A site that sets hydrophobic side chains beside carboxylates poses a double problem: a binder has to cover the nonpolar surface without stripping water from charges it cannot pair. The target here, an HPr-rel-A system PqqD family protein from Sphingomonadales, presented such a mixture to an antibody Fv. Every structure and binding effect described below was computed, not measured.

Target sequence: MIQKYRAAPKDDLIWHDLDSMTLIFHRPSGITHMLADPVPAIIEVMEDAPLSAAEIASRLTASFDVEAGADSENIVLARMEELLALGLVSRVSG

Starting Fv: VH: EVQLQESGPSLVKPSQTLSLTCSVTGDSVINEIDNWIRKFPGNKLEYMGYIFGEDYTKYNPSLKSRISITRDTSKNQYYLQLNSVTTEDTATYYCARDEFSIGMAYWGQGTTLTVSS VL: DVLMTQTPLSLPVSLGDQASISCRSSQSVLSSRGKQALEWYLQKPGQSPKLLIYKDFNRASGVPDRFSGSGSGTDFTLKISRVEAEDLGVYYCFQVNLPPRTFGAGTKLELK

Structure prediction before any mutation:
Amino acid sequence: MIQKYRAAPKDDLIWHDLDSMTLIFHRPSGITHMLADPVPAIIEVMEDAPLSAAEIASRLTASFDVEAGADSENIVLARMEELLALGLVSRVSG
Amino acid sequence: EVQLQESGPSLVKPSQTLSLTCSVTGDSVINEIDNWIRKFPGNKLEYMGYIFGEDYTKYNPSLKSRISITRDTSKNQYYLQLNSVTTEDTATYYCARDEFSIGMAYWGQGTTLTVSS
Amino acid sequence: DVLMTQTPLSLPVSLGDQASISCRSSQSVLSSRGKQALEWYLQKPGQSPKLLIYKDFNRASGVPDRFSGSGSGTDFTLKISRVEAEDLGVYYCFQVNLPPRTFGAGTKLELK
């Protein structure tokens, strides 16, 4: 079974670009997060559906000119742990 | 509703430091991005810089080490300091606050500063 | 620095005319995530600048629907479908994605 993740509901997030950084206000926590690439892109690719870390890494390839594979998947997994702790993503059972 | 008001001197001598205050009334539910902008004679606008949250700042490189933007959240104020002014710094100075996800929706009325001997 | 070139610099009109203001950047002003961020401001005589358009084509609160923004990348246009007296003033485009954030030189909308 491959672990999939879901971004926080779209209506819970307000996005604001600030130079090279992205700000996201999370309504339930009341916290504004200042996020650098690739983290905002990780959240954005899950907008429409839950994805596995491999699927996320694959979708980031065009945006960041990196190869999909074990290295990029590990980067996504590390960032996913941070996002889970912030409440900006959740695990999908299944 | 958020309201902004600039205050400070209207006349400063060359080589001195300009110090301006933006006083803000009204509450925001989202952390503030607060900006300084100036308008030169001839209607040219220049973006000077911003402060986000307590101490995250970014400045126009043309102002280099001359500019400092700071905030006192207990007073709901933020500040512009511009060192070593010349007559080229004569302008109307505006403070402005972003509406999150939109842009600079809230502006002060502006304060005119003249740099002259 | 990005150069923001507005044309025309002065736009004489009669009330009721359609007006079109161009803004061209010296390089693409899309964000690193490919997002639109061009803004338009109007400064009326004796007033502070007022945000009209954000993210290329979205009208700010209270802005009439006769104002519309369009364009992408390097070429942007603000249109006013029927100019009213309250629309007179100087229009500025403003890019936020490439430091330093940069205003255009302005277009003065004035009566013939």
């Amino acid at each position: 079974m491959i672990q999939k993740y879901r971004a926080a509901p779209k209506d819970d997030l307000i996005w604001h670009d600030l130079d090279s950084m992205t700000l996201i206000f999370h309504r339930p926590s009341g916290i504004t997060h200042m996020l650098a690439d690739p983290v905002p892109a990780i959240i954005e690719v899950m907008e429409d559906a839950p994805l596995s870390a491999a699927e996320i890494a694959s979708r980031l390839t065009a945006s960041f000119d990196v190869e999909a594979g074990a290295d990029s998947e590990n980067i996504v997994l590390a960032r996913m742990e941070e996002l889970l702790a912030l409440g900006l993503v959740s695990r999908v059972s299944g | 509703e958020v309201q902004l008001q600039e205050s400070g001197p209207s006349l400063v001598k060359p080589s001195q430091t300009l110090s301006l205050t933006c006083s803000v009334t009204g509450d925001s539910v989202i952390n503030e991005i607060d900006n300084w902008i100036r308008k030169f004679p001839g209607n040219k606008l220049e973006y000077m810089g911003y402060i986000f949250g307590e101490d995250y700042t970014k400045y126009n490189p043309s102002l280099k080490s001359r500019i400092s933007i700071t905030r006192d959240t207990s007073k709901n104020q933020y500040y512009l300091q511009l060192n070593s002014v010349t007559t080229e710094d004569t302008a109307t100075y505006y403070c402005a606050r972003d509406e999150f996800s939109i842009g600079m929706a809230y502006w002060g009325q502006g304060t005119t500063l003249t740099v002259s001997s | 620095d990005v150069l923001m070139t507005q044309t025309p610099l002065s736009l004489p009109v009669s009330l009721g005319d359609q007006a079109s203001i161009s803004c061209r950047s010296s390089q693409s002003v899309l964000s690193s995530r490919g997002k639109q961020a061009l803004e338009w401001y109007l400064q009326k005589p004796g007033q502070s600048p007022k945000l009209l358009i954000y993210k290329d084509f979205n009208r700010a609160s209270g802005v009439p629907d006769r104002f519309s923004g369009s364009g992408s990348g390097t070429d942007f246009t603000l249109k006013i479908s029927r100019v009213e007296a309250e629309d007179l003033g100087v229009y500025y485009c403003f890019q936020v994605n490439l430091p330093p954030r940069t205003f255009g030189a302005g277009t003065k909308l004035e009566l013939k």

Numbering is sequential along each chain. Binder residues are marked VH or VL, and unmarked residues are the target's.

## Variant 1: VH 98

With glutamate in place of VH Asp98, predicted affinity rose. Both CDR-H3 side chains hydrogen-bonded to the target's His16, but glutamate also rested against it. The extra methylene probably improved the fit, although the model lost a VH Ser101 hydrogen bond and a VL Arg101 salt bridge. This became the running best.

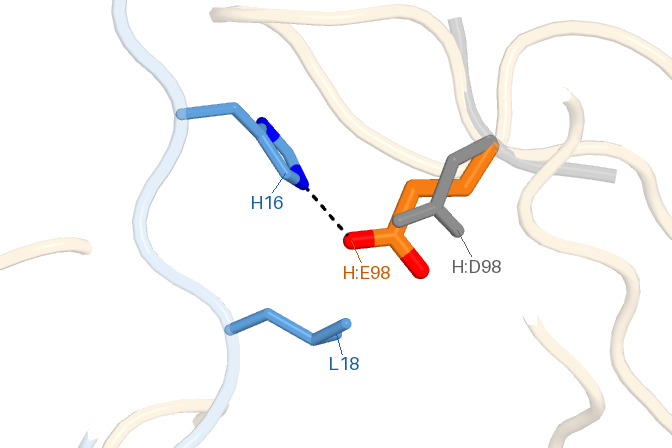
Glutamate (orange) in place of VH Asp98 (gray), with target His16 and Leu18 (blue). Only one of the repeated predictions is pictured each time, with dashes for its possible hydrogen bonds; the description keeps to bonds found in a majority of the models.

## Variant 2: CDR-L1 and CDR-L3

Lysine in place of VL Ser31, arginine in place of VL Lys35, and leucines in place of VL Ala37 and VL Asn97 together came out ahead in the prediction.

The contacts converged on Asp17. VL Lys31 formed a salt bridge where serine had only grazed it, and hydrogen-bonded to the backbone of Asp19 and Met21. VL Arg35 paired with Asp17 instead of Glu44, VL Leu37 reached it as alanine had not, and the unchanged VL Lys55 gained a salt bridge to it. VL Leu97 hardly met the target. Surrounding the carboxylate with cations plausibly helped, though no swap was isolated. All four were carried forward in the new running best.

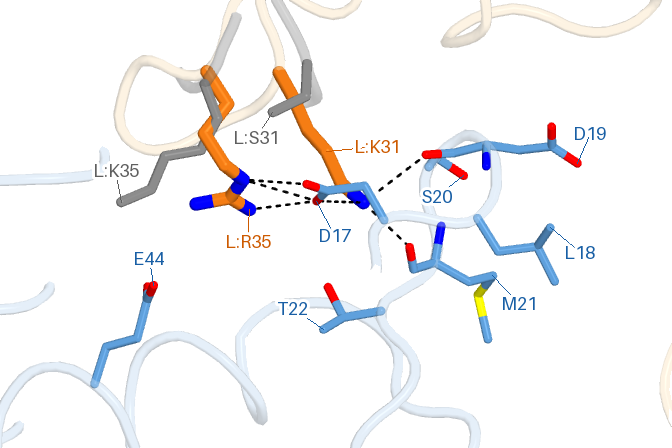
Lysine in place of VL Ser31 and arginine in place of VL Lys35, with target Asp17 through Thr22 and Glu44.

## Variant 3: Polar residues in both chains

Serine in place of VH Asn31, leucine in place of VH Ser101, asparagine in place of VL Arg35 and tyrosine in place of VL Arg101 underperformed badly in silico. The arginines' salt bridges to Asp17 and Asp19 gave way to neutral contacts, VH 31 left Thr32, and VH 101 traded its hydrogen bond to the Trp15 backbone for contact with Ile14. Lost charge pairing was a likely contributor.

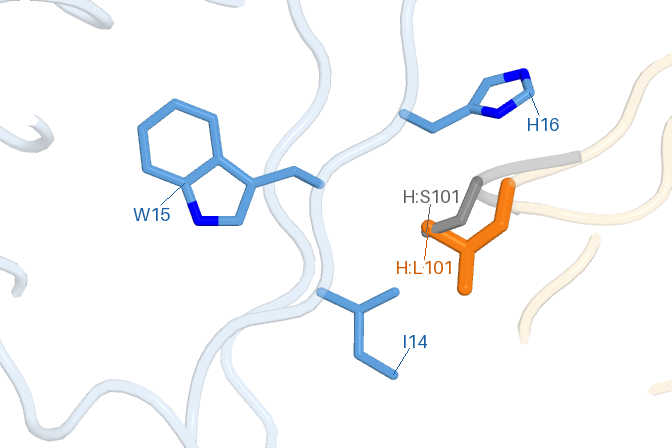
Leucine in place of VH Ser101, beside target Ile14, Trp15 and His16.

## Variant 4: VH 52

Isoleucine in place of VH Phe52 was expected to hurt. The ring had lain against Leu23, Thr32 and Met34, whereas isoleucine only brushed the surface. A shorter, branched side chain apparently could not span this patch, however hydrophobic it was.

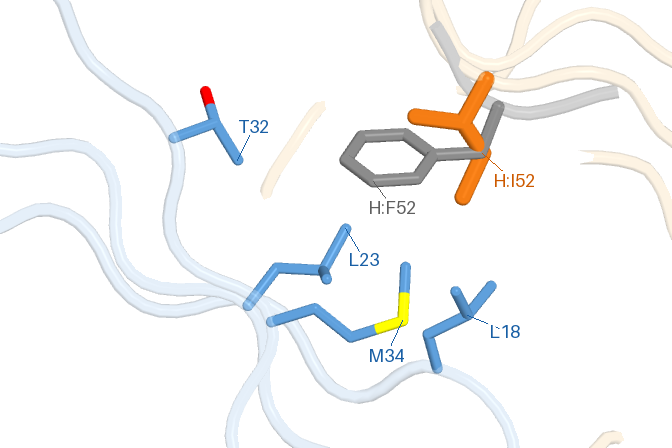
Isoleucine in place of VH Phe52, with target Leu18, Leu23, Thr32 and Met34.

## Variant 5: CDR-H3 and CDR-L3

With methionine in place of VH Glu98, isoleucines in place of VH Phe100 and VH Ser101, and glycine in place of VL Leu97, predicted affinity fell steeply. The complex could not be modelled reliably, so the new contacts were unknown. The swaps had removed polar side chains facing Trp15 and His16 along with a broadly engaged ring, any of which may have mattered.

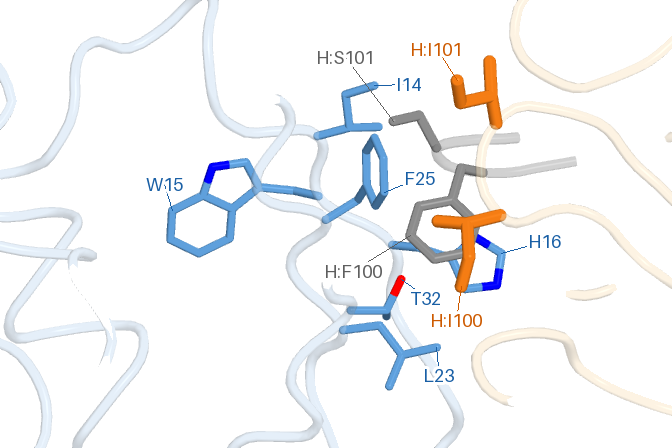
Isoleucines in place of VH Phe100 and VH Ser101, with target Ile14, Trp15, His16 and Phe25.

## Variant 6: VH hydrophobes and VL cations

Threonine in place of VH Ile30, leucine in place of VH Phe52, arginine in place of VL Lys31 and tyrosine in place of VL Arg35 came out behind in the prediction. VH Thr30 still met Phe25, but VH Leu52 held only Leu23. VL Arg31 kept the Asp17 salt bridge without lysine's backbone hydrogen bonds, and VL Tyr35 turned from Asp17 to Glu44. Thinner packing and reduced charge pairing could both have contributed.

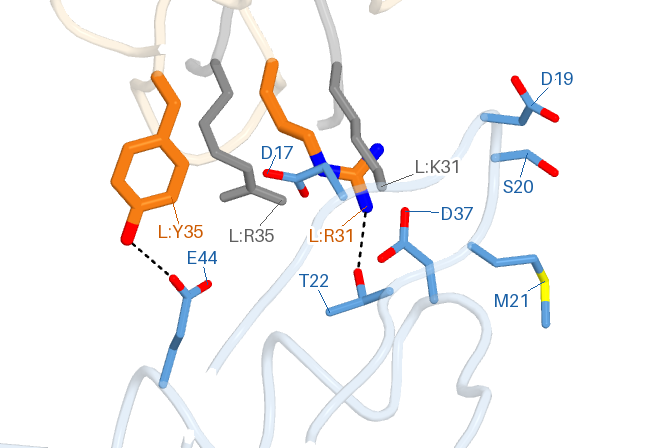
Arginine in place of VL Lys31 and tyrosine in place of VL Arg35, with target Asp17, Thr22 and Glu44.

## Variant 7: VH 54

Asparagine in place of VH Glu54 left predicted affinity about level. Neither side chain made lasting contact with the target, which probably explains why the charge mattered little. The swap was not kept.

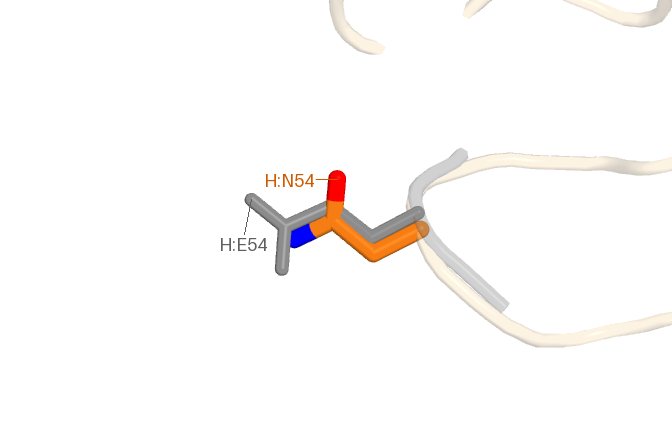
Asparagine in place of VH Glu54, with no target residue near enough to draw.

## Variant 8: Hydroxyls, an amide and an arginine

A variant with tyrosine in place of VH Phe52, glutamine in place of VH Glu98, arginine in place of VL Leu37 and tyrosine in place of VL Arg101 was expected to be a much weaker binder. VH Tyr52 exchanged Thr32 for Leu18, VH Gln98 preserved the His16 contacts, and VL Arg37 added a salt bridge to Asp17. However, VL Tyr101 offered Asp19 hydrogen bonds instead of a charge, and VL Lys31 lost its hold on the target backbone, perhaps through crowding of cations. These contacts only partly explained so large a drop.

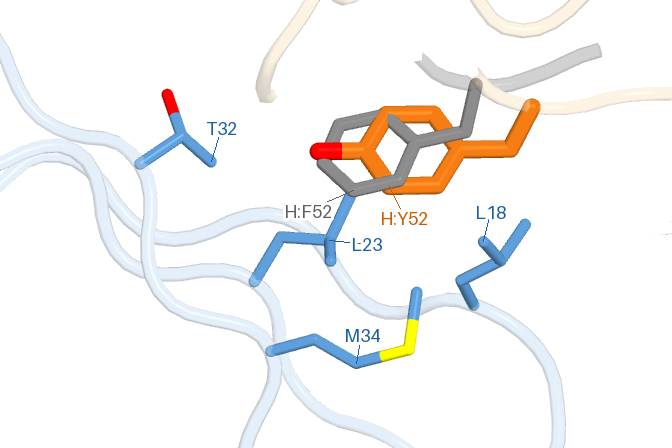
Tyrosine in place of VH Phe52, with target Leu18, Leu23, Thr32 and Met34.

## Variant 9: Swaps across four loops

Predicted affinity fell sharply with tyrosine in place of VH Ile33, histidine in place of VH Lys58, asparagine in place of VL Lys55 and tyrosine in place of VL Pro99. No trustworthy binding geometry emerged. VH Ile33 had nestled among His16, Leu18 and Leu23, and VL Pro99 against Asp19, where tyrosines may have been too bulky. Asparagine also lacked the charge that VL Lys55 had offered Asp17.

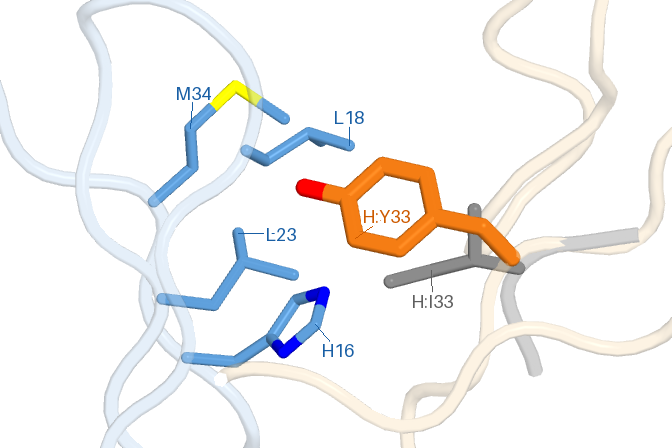
Tyrosine in place of VH Ile33, overlaid on the earlier design's pose, with target His16, Leu18, Leu23 and Met34.

## Variant 10: CDR-H1 and CDR-H2

Leucine in place of VH Ile30, tyrosine in place of VH Asn31, valine in place of VH Ile33 and histidine in place of VH Tyr56 underperformed in silico. VH Leu30 and VH His56 retained Phe25 and Met34, respectively. VH Tyr31 lost Thr32, and VH Val33 reached Leu18 but no longer His16 or Leu23, suggesting that looser packing was the cost.

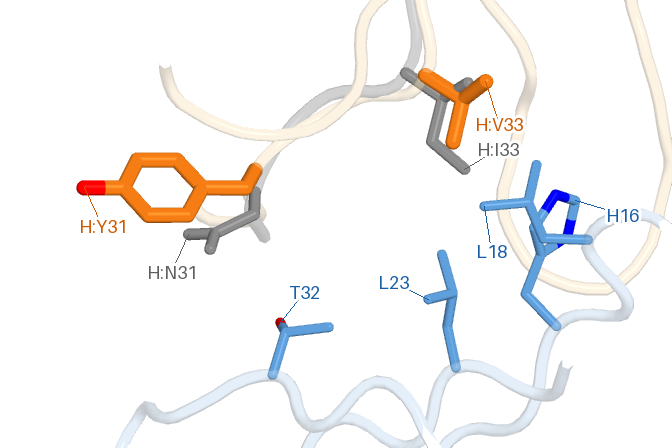
Valine in place of VH Ile33 and tyrosine in place of VH Asn31, with target His16, Leu18, Leu23 and Thr32.

## Variant 11: VH 98 revisited

Serine in place of VH Glu98 came out far behind in the prediction, and the Fv could not be placed with confidence. Serine was presumably too short to engage His16, to which aspartate, glutamate and glutamine had each hydrogen-bonded.

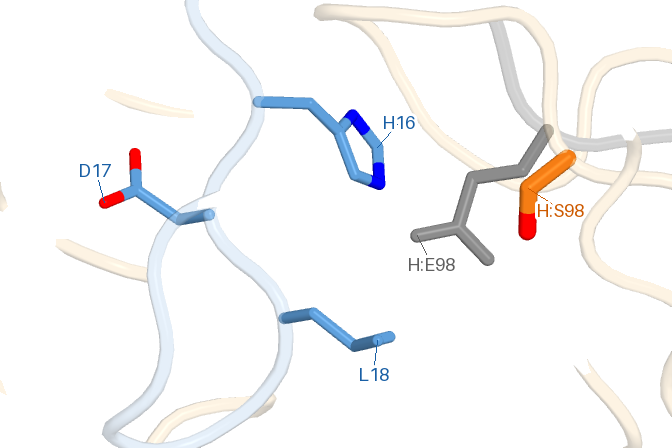
Serine in place of VH Glu98, with target His16, Asp17 and Leu18.

## Variant 12: CDR-L1 with VH 50 and 101

Leucine in place of VH Tyr50, asparagine in place of VH Ser101, phenylalanine in place of VL Arg33 and lysine in place of VL Arg35 were together expected to hurt. VH Asn101 still bonded to Trp15 and His16, and VL Lys35 to Asp17. VL Phe33 spread onto Val45 and Phe64 but forfeited the Glu44 salt bridge, while VH Leu50 lost the Asp19 hydrogen bond and most contact with Leu18. The added nonpolar contact seemingly did not repay those losses.

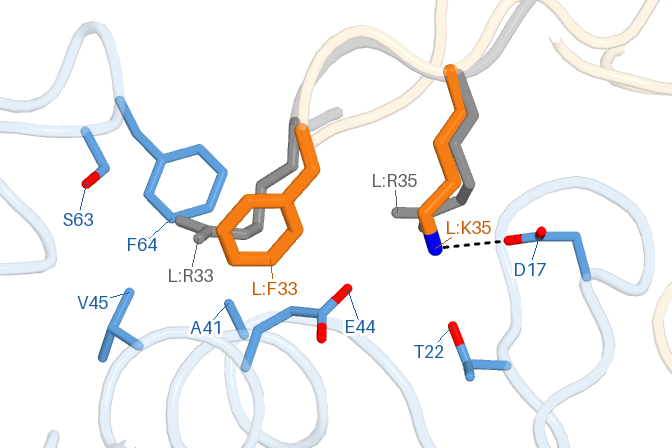
Phenylalanine in place of VL Arg33 and lysine in place of VL Arg35, with target Asp17, Glu44, Val45 and Phe64.

## Variant 13: VL 55

With histidine in place of VL Lys55, the design roughly tied with the running best in silico. A salt bridge to Asp17 dwindled to a glancing contact, perhaps cheaply because VL Lys31 and VL Arg35 already paired with that carboxylate. Lysine was retained.

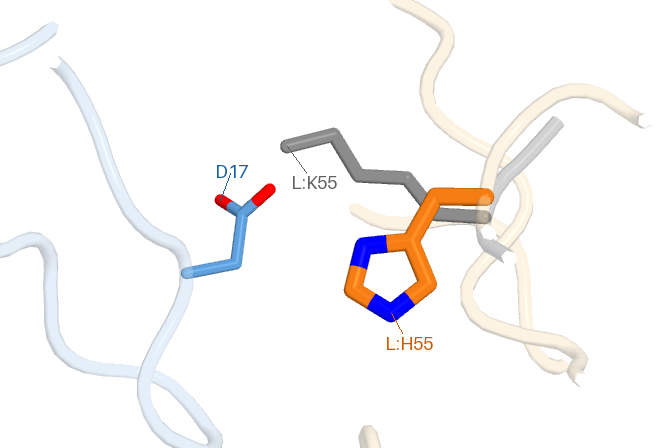
Histidine in place of VL Lys55, beside target Asp17.

## Variant 14: CDR-H2 with VL threonines

Lysine in place of VH Tyr50, leucine in place of VH Lys58, and threonines in place of VL Ser32 and VL Val96 greatly underperformed in silico. The modelled arrangement was too uncertain to interpret. Previously, VH Tyr50 had hydrogen-bonded to Asp19 and VL Ser32 to Asp37, making them likelier suspects than the other two, which had only skimmed Asp19.

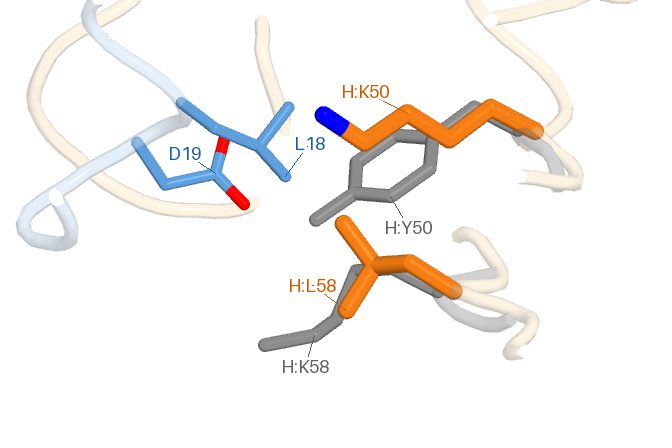
Lysine in place of VH Tyr50 and leucine in place of VH Lys58, overlaid on the earlier design's pose, with target Leu18 and Asp19.

## Variant 15: VH 100

With isoleucine in place of VH Phe100, predicted affinity fell. Isoleucine kept Ile14 and His16 but lost Leu23, Phe25 and Thr32, and neighbouring VH Ser101 released the Trp15 backbone. The ring's breadth appeared necessary to reach across these strands.

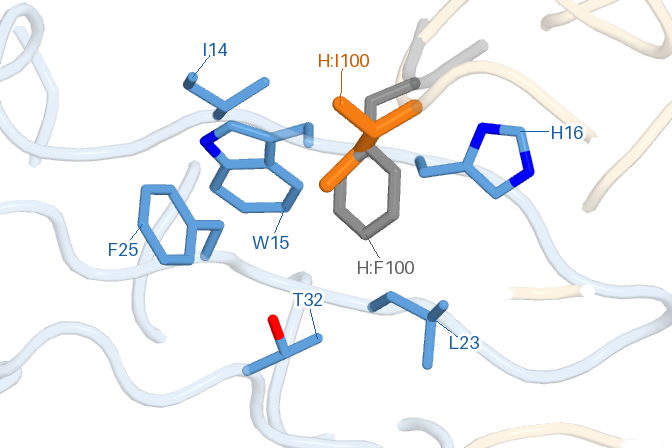
Isoleucine in place of VH Phe100, with target Ile14, Trp15, His16, Leu23, Phe25 and Thr32.

## What the predictions favored

The overall best was variant 2, which included VH Glu98 from variant 1. It came out far ahead of the starting Fv in the prediction, with an interface modelled at moderate confidence.

Final Fv: VH: EVQLQESGPSLVKPSQTLSLTCSVTGDSVINEIDNWIRKFPGNKLEYMGYIFGEDYTKYNPSLKSRISITRDTSKNQYYLQLNSVTTEDTATYYCAREEFSIGMAYWGQGTTLTVSS VL: DVLMTQTPLSLPVSLGDQASISCRSSQSVLKSRGRQLLEWYLQKPGQSPKLLIYKDFNRASGVPDRFSGSGSGTDFTLKISRVEAEDLGVYYCFQVLLPPRTFGAGTKLELK

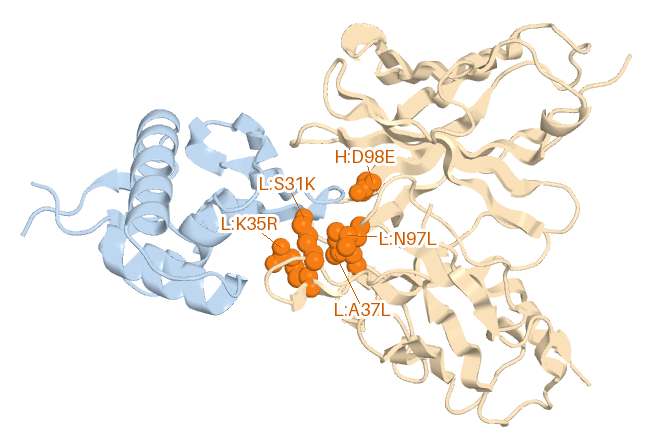
The final complex, with the target pale blue, the binder pale orange and the side chains changed from the start as orange spheres.

Over the target's strands, single swaps favored phenylalanine over isoleucine at VH 52 and VH 100, and glutamate over aspartate or serine at VH 98, facing His16. Combined swaps suggested, less firmly, keeping VH Ile33 for packing and VH Tyr50 and VH Ser101 for hydrogen bonding.

Around the acids, the predictions favored cations, again on evidence from combined swaps: VL Lys31 and VL Arg35 at Asp17, with VL Leu37 alongside, VL Arg101 at Asp19, and VL Arg33 at Glu44. VH 54 and VL 55 each tolerated the swap tried. The changes to avoid, as modelled, were shrinking the side chains that covered the strands and removing an acid's main charged partners.